The target is the small ribosomal subunit protein uS15c from Pinaceae, a component of the chloroplast ribosome.

Target sequence: MIKNLSISSSLIPDKQRGSVESQVFFLTNRVLRLTQHLQLHGRDYSSQRGLWLILSKRKQLLVYLSKRDKLRYDDLIGQLSIRRLKTR

The site is a mostly helical surface, bordered by loops, that mixes nonpolar, polar and basic side chains. The binder is a 94-residue minibinder.

Starting sequence: GPSRILAEALIDLFDDLEPEQLAELAKSLSPDEYRAFLTFMKFKVLNPNNYELIYEFVKKFAKEFAKIFKIAAKITGNPDYEKIAKIVEKLANQ

Here is the predicted structure of the unmutated complex.
Amino acid sequence: MIKNLSISSSLIPDKQRGSVESQVFFLTNRVLRLTQHLQLHGRDYSSQRGLWLILSKRKQLLVYLSKRDKLRYDDLIGQLSIRRLKTR
Amino acid sequence: GPSRILAEALIDLFDDLEPEQLAELAKSLSPDEYRAFLTFMKFKVLNPNNYELIYEFVKKFAKEFAKIFKIAAKITGNPDYEKIAKIVEKLANQ
């Protein structure tokens, strides 16, 4: 797990897993877990804020990839559509 | 088809919201609207190419989503959100 997501572009705390694709999968799992948490704790404003920031970071990475490498972007979008991310 | 076009527009307009705008939107939602909003986000993130799932979910909760996008229109000042809200409202009345 990345220890500090705010610096993931310059540091990859999860030791060389720092591809854009890996970061997007990681952030997608975090969105899912936060969304499930907020279904039960809807007024947890700290978690809400975290969710909004993670969604923004995930979008930035996707926009970045789409501009730099359309083939990798299309592949990642396809993988997201058919690969059910684990919720464990 | 028309479900794909609508679903893409809904996703695009949602993805254009900045974190501060999302926070303001969430403050303005009723509990039912908020739960629908979170479920839409889950479907969008986990099933980005399943336009029919997204379309059918929004249609099922069309009253909630019409309100969500009307509030987003007020927050953003972008008339596209009001246009989508009116389309979604028509789905509620089918």

At the start, the binder's second helix sets P19 and L22 against target W52, while its third helix runs along target V31, L32, T35, L38 and Q39. All structures and changes in binding here are predictions, not measurements. Each trial edits the parent, meaning the best design so far.

## Trial 1: L38Y

Would the L38Y variant lose grip on the target?

Yes, its predicted grip loosens sharply. Binder L38, in the third helix, rests against target T35, L38 and Q39. With tyrosine there, the binder cannot be placed reliably, which suggests that the ring is too bulky for this space.

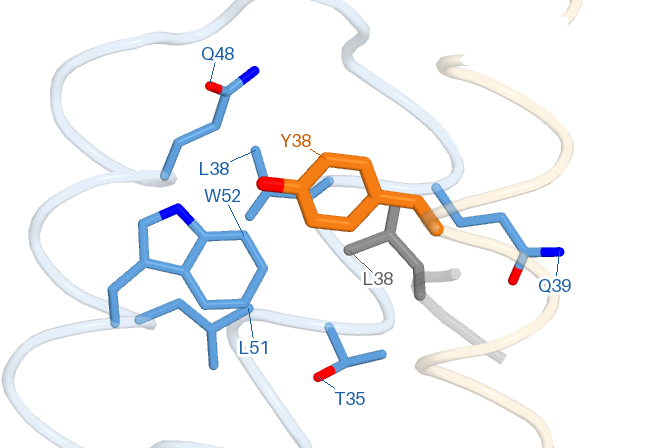
L38Y near target T35, L38 and Q39, with the old side chain gray, the new one orange and target residues blue. These views use one predicted model apiece and draw its polar contacts as dashes; the text follows the consensus of the predictions, so the two can differ.

## Trial 2: L38I

What happens to affinity when L38I is introduced?

Predicted affinity falls. Isoleucine keeps target L38 and Q39 but loses T35, perhaps because branching nearer the backbone changes its fit in this parent. Binder K42 gains a hydrogen bond to target Q39 and binder P48 meets target S81, apparently without making up the difference.

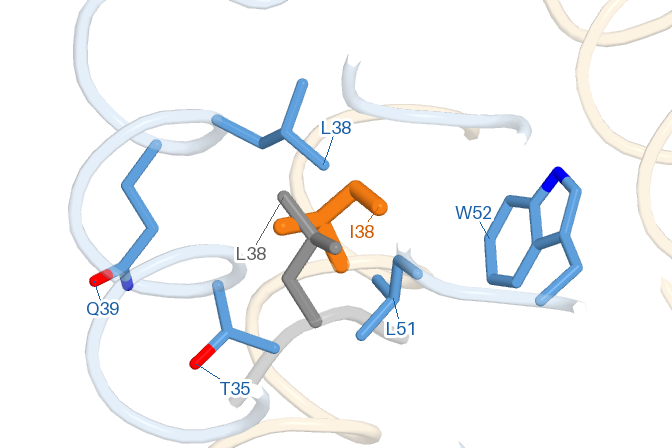
L38I beside target T35, L38 and Q39.

## Trial 3: L38Y and K42R

Does pairing L38Y with K42R help or harm binding?

It greatly harms predicted binding. Binder K42 lies against target L32, and arginine preserves its charge, but no dependable bound arrangement emerges. Tyrosine alone has the same effect, so arginine evidently offers no rescue.

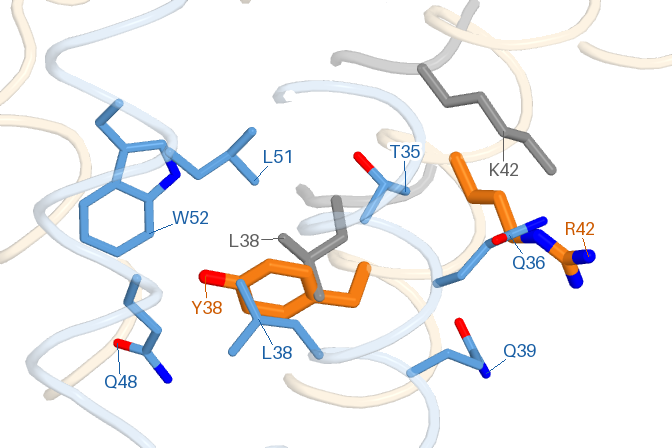
L38Y and K42R near target T35, Q36, L38 and Q39.

## Trial 4: L22Y, L38I and L46E

Would L22Y, L38I and L46E together loosen the binder's grip?

No, the modelled grip tightens greatly, and this variant becomes the parent. Binder Y22 keeps target W52 and extends to L55, plausibly covering more nonpolar surface with its ring. Binder I38 here reaches target T35, L38 and Q39, and binder E46 stays against target L32. Elsewhere, binder D12 meets target K86, and binder P48 meets target I82. Since L38I alone is unfavorable, the gain probably comes from the other edits or the combination.

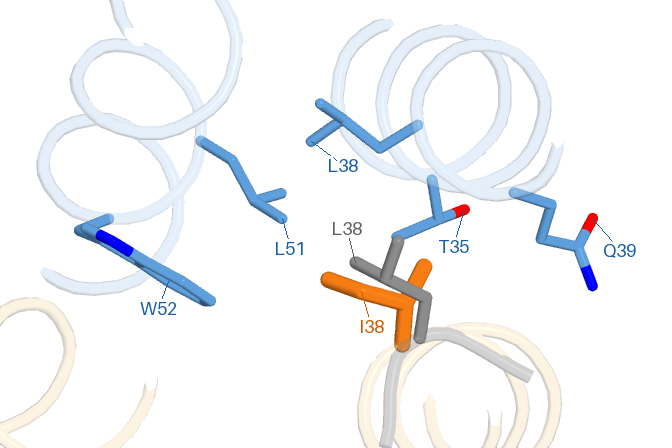
L38I near target T35, L38 and Q39, with the old binder laid onto the new pose.

## Trial 5: E18R, R35E and P48F

How does affinity respond to E18R, R35E and P48F?

Computed affinity falls steeply, and the binder's placement becomes uncertain. Binder E18, in a loop, and R35, in the third helix, have no lasting target contacts, whereas binder P48 nestles against target S81, I82 and R83. Replacing that compact loop proline may spoil the fit, though the charge reversals could also matter.

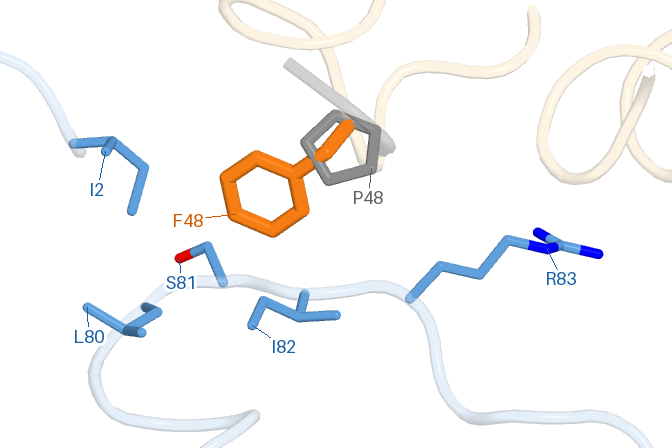
P48F near target S81, I82 and R83, with the variant laid onto the earlier design's pose.

## Trial 6: R35H and V45I

Do R35H and V45I help or harm binding?

They harm it badly in the prediction. Binder H35 only grazes target Q39. In the third helix, binder V45 touches target V31 and L32, but the larger isoleucine keeps only V31. Binder P19 also loses target W52 and L53, and binder I38 loses target T35, so the added bulk may shift the whole binder.

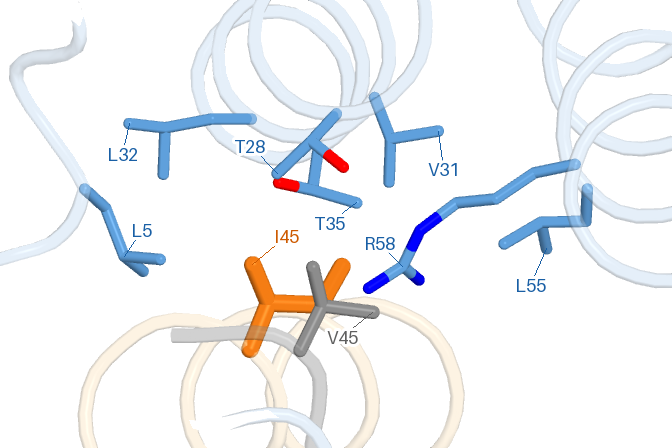
V45I among target T28, V31, L32 and L55.

## Trial 7: I11L and V45T

Would a variant with I11L and V45T lose grip?

No, its grip is predicted to tighten, and both edits carry forward. In the first helix, binder L11 stays against target R83 and adds a backbone hydrogen bond to it, while binder D15 gains a salt bridge to the same arginine. Binder T45, polar but close to valine in size, retains target V31 and L32. The new bonds may explain the gain, but neither edit is tested alone.

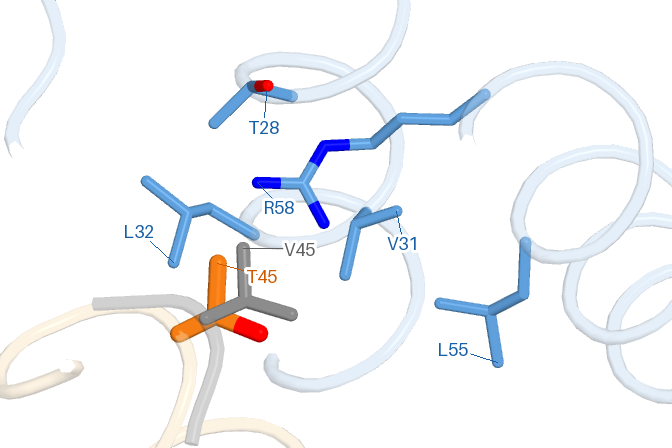
V45T beside target T28, V31 and L32.

## Trial 8: M41I

What does M41I do to affinity?

Predicted affinity rises, and the edit joins the parent. Binder M41, in the third helix, only skims target T35 and L55, whereas isoleucine settles against both and against target W52. A branched, less flexible side chain seems to fill this largely nonpolar patch better, even though binder I38 loses target Q39.

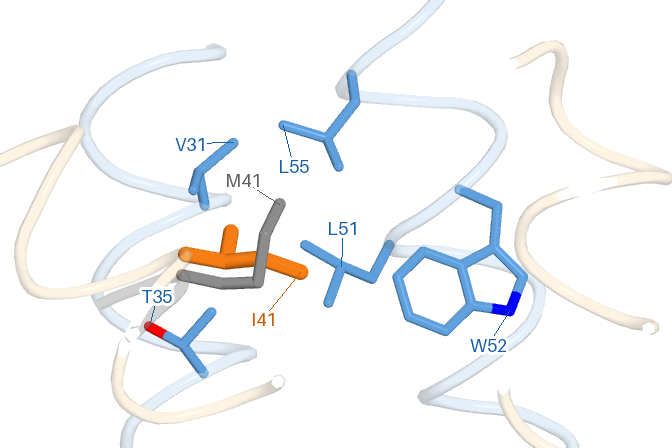
M41I facing target T35, W52 and L55.

## Trial 9: A23Q and Y34T

Is binding helped or harmed by A23Q with Y34T?

Modelled binding is harmed. Binder Y34, in the third helix, lies against target G42 and Q48, hydrogen bonding to the G42 backbone and to Q48. Threonine hardly reaches either, probably because it is too short. In the second helix, A23Q merely trades a faint touch on target W52 for one on target R49.

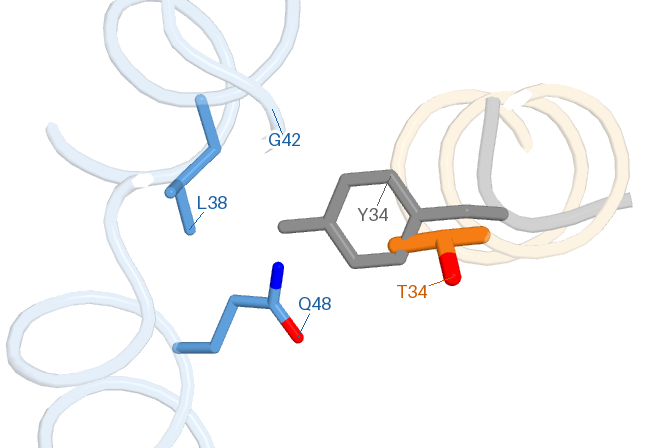
Y34T near target L38, G42 and Q48.

## Trial 10: A23Q, T39S and K42F

Would A23Q, T39S and K42F cost the binder grip?

Yes, its computed grip loosens. Binder Q23 gains hydrogen bonds to target Q48 and W52, and binder S39 preserves threonine's bond to target Q39. However, K42F exchanges target T35 and Q36 for L32 and T35, while binder E46 loses target L32 and binder P48 loses target R83. New hydrogen bonds do not guarantee a better design.

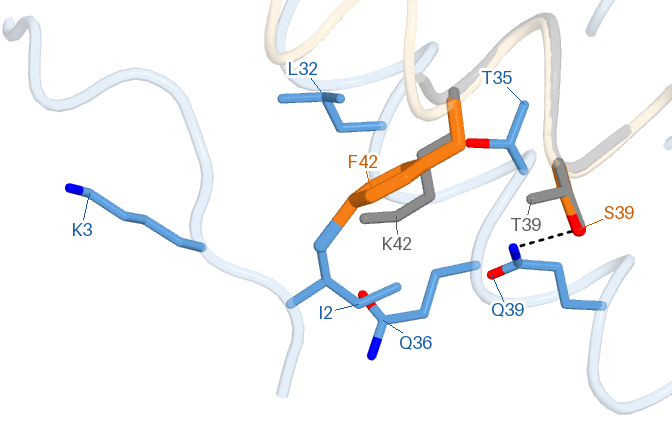
K42F and T39S near target L32, T35, Q36 and Q39.

## Trial 11: F37L and K42F

What happens to affinity with F37L and K42F?

Predicted affinity drops sharply. Binder F37, in the third helix, leans on target W52, which the smaller leucine scarcely reaches. Binder F42 covers target L32, T35 and Q36, but binder E46 and P48 again lose target L32 and R83, respectively. Either edit could contribute.

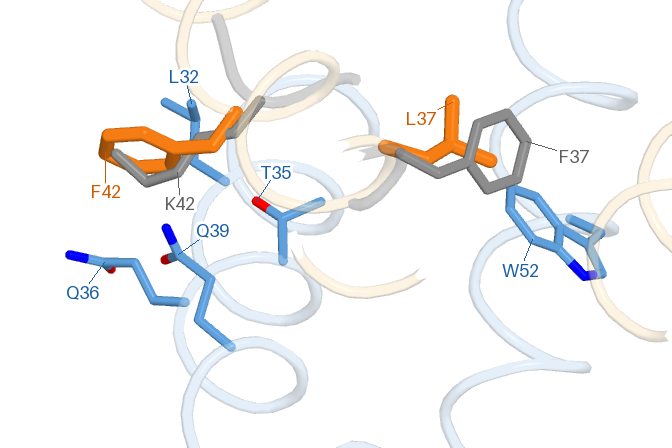
K42F and F37L with target L32, T35, Q36 and W52.

## Trial 12: F37L, T39S and K42F

Do F37L, T39S and K42F together help or harm?

They harm predicted binding. Binder L37 and F42 behave as in the previous trial, with the same losses elsewhere, and binder S39 keeps the hydrogen bond to target Q39. The setback is smaller with serine present, a difference the contacts do not explain.

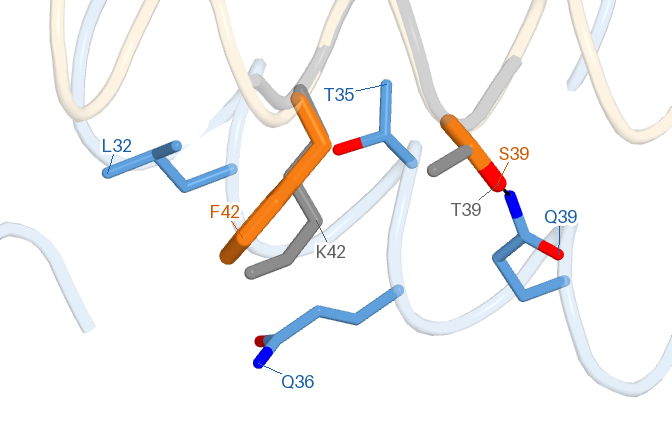
K42F and T39S beside target L32, T35, Q36 and Q39.

## Trial 13: D32S

Would the D32S variant lose grip?

No, its expected grip stays about the same, and the parent stands. Neither side chain at this third-helix position makes a steady target contact, which may be why removing the charge matters little. Binder D12 loses a salt bridge to target K86 at no evident cost.

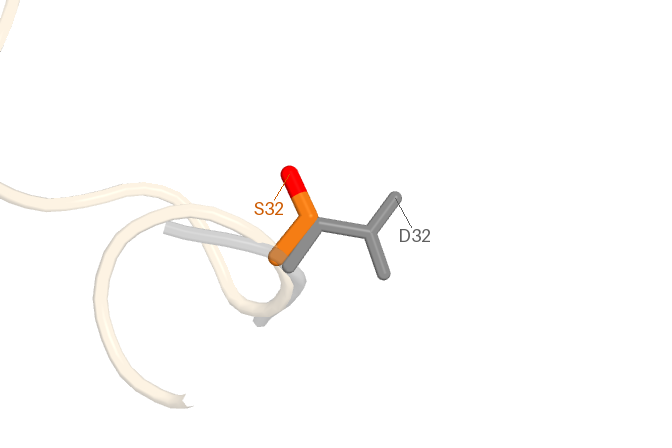
D32S, with no target residue close enough to be drawn.

## Trial 14: Y34I, I38T and K42R

How does affinity change with Y34I, I38T and K42R?

Modelled affinity falls a long way. Binder I34 still touches target Q48 but lacks tyrosine's hydrogen bonds. Binder T38 keeps target T35 and L38, though with a more polar side chain, and binder R42 bonds to the backbone of target L32. Binder P19 loses target W52 and L53. Removing Y34 is a plausible cause, as in trial 9, but is not isolated.

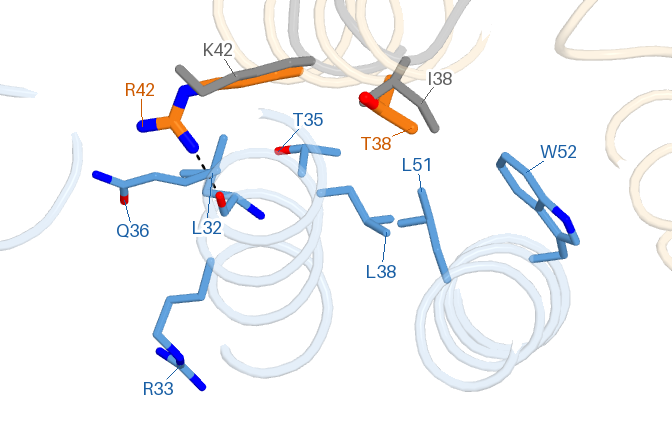
K42R and I38T near target L32, T35, Q36 and L38.

## Trial 15: R35K and K42F

Does R35K with K42F help or harm binding?

It harms computed binding. Binder K35 only brushes target Q39, while binder F42 keeps target T35 and Q36 and adds L32. These contacts do not explain the decline. Every variant carrying K42F fares worse, hinting that flexible, charged lysine suits this partly polar surface better than a ring does.

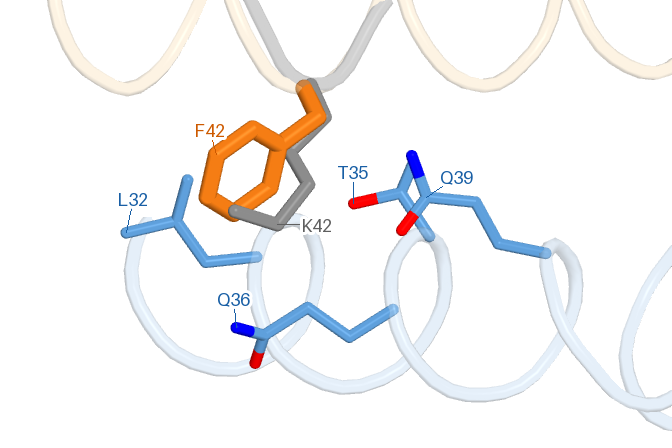
K42F against target L32, T35 and Q36.

## Trial 16: F37L and N49K

Would F37L and N49K weaken the binder's grip?

No, its predicted grip tightens, and both edits enter the parent. Binder N49, in a loop, only grazes target S81, I82 and R83, whereas lysine lies against R83, presumably through its long hydrocarbon stem, since both are positive. Binder L37 largely gives up target W52, and binder P48 loses target I82 and R83. Lysine may drive the gain, but the edits are not separated.

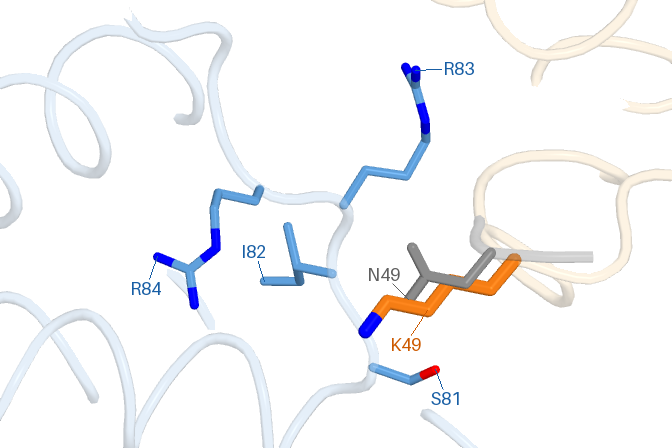
N49K beside target S81, I82, R83 and R84.

## Trial 17: I41L, T45V and K49N

What becomes of affinity with I41L, T45V and K49N?

Predicted affinity falls steeply. Binder L41 keeps target W52 and L55 but swaps T35 for L51. Binder V45 holds target V31 and L32 as threonine does, and binder N49 scarcely reaches target R83. Binder Y22 loses target L55, although binder F14 and L37 gain target W52. Parts of several earlier improvements are removed together, so the cost may be shared.

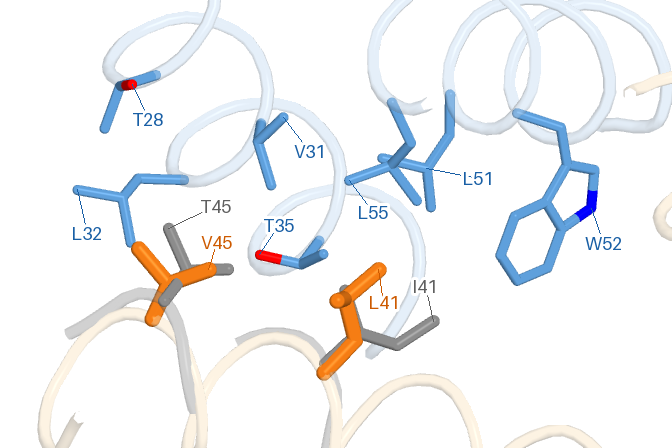
I41L and T45V among target V31, L32, T35, L51, W52 and L55.

## Trial 18: T39Q

Does T39Q help or harm binding?

Neither, really: predicted binding is about level, and the parent stays. Glutamine in the third helix replaces a hydrogen bond to target Q39 with simple packing, while binder Y51 gains contact with target R83. These changes may offset each other.

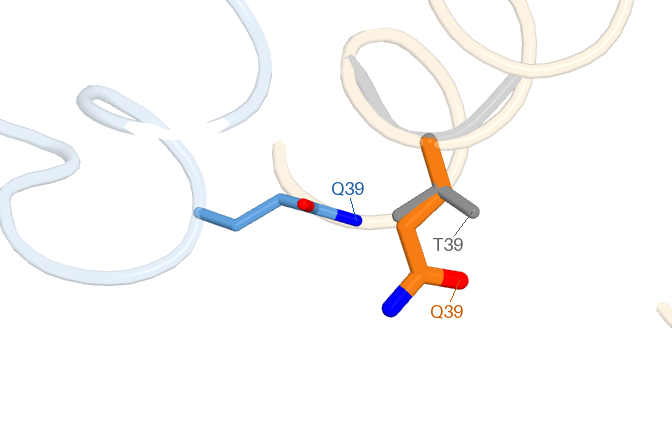
Binder edit T39Q beside target Q39.

## What the target wants

The best design comes from trial 16 and is predicted to bind far better than the start, with a confidently modelled interface. It carries I11L, L22Y, F37L, L38I, M41I, V45T, L46E and N49K.

Final sequence: GPSRILAEALLDLFDDLEPEQYAELAKSLSPDEYRALITFIKFKTENPKNYELIYEFVKKFAKEFAKIFKIAAKITGNPDYEKIAKIVEKLANQ

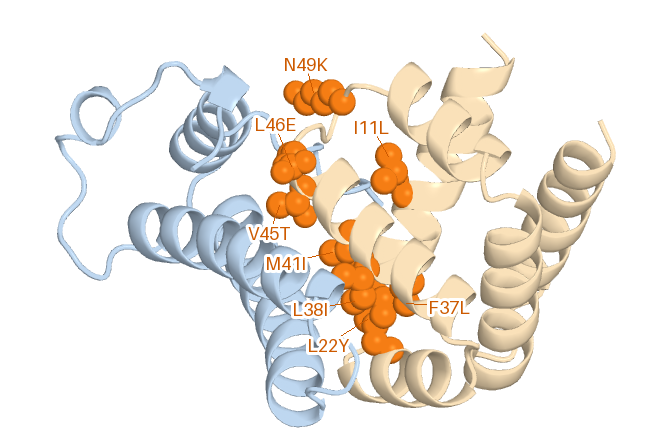
The final complex, with the target pale blue, the binder pale orange and side chains that differ from the start as orange spheres.

The predictions favor a closely fitted nonpolar center, with binder P19, Y22 and I41 around target W52, and binder I38 against target T35 and L38. Isoleucine at binder position 41 has the clearest support, since it improves the design on its own. Binder position 45 appears to want a small branched side chain against target V31 and L32.

Around that center, the predictions favor binder Y34 hydrogen bonding to target Q48, and binder K42 along target T35 and Q36. Acidic binder residues complement the basic edge, D12 and D15 pairing with target R83 and D16 with target K59, while binder L11 and K49 also lie against that arginine. Binder positions 32 and 39 tolerate some change.

The predictions argue most directly against tyrosine at binder position 38. On the weaker evidence of combined edits, they also disfavor replacing binder Y34, putting phenylalanine at 42 or 48, and enlarging 45 to isoleucine.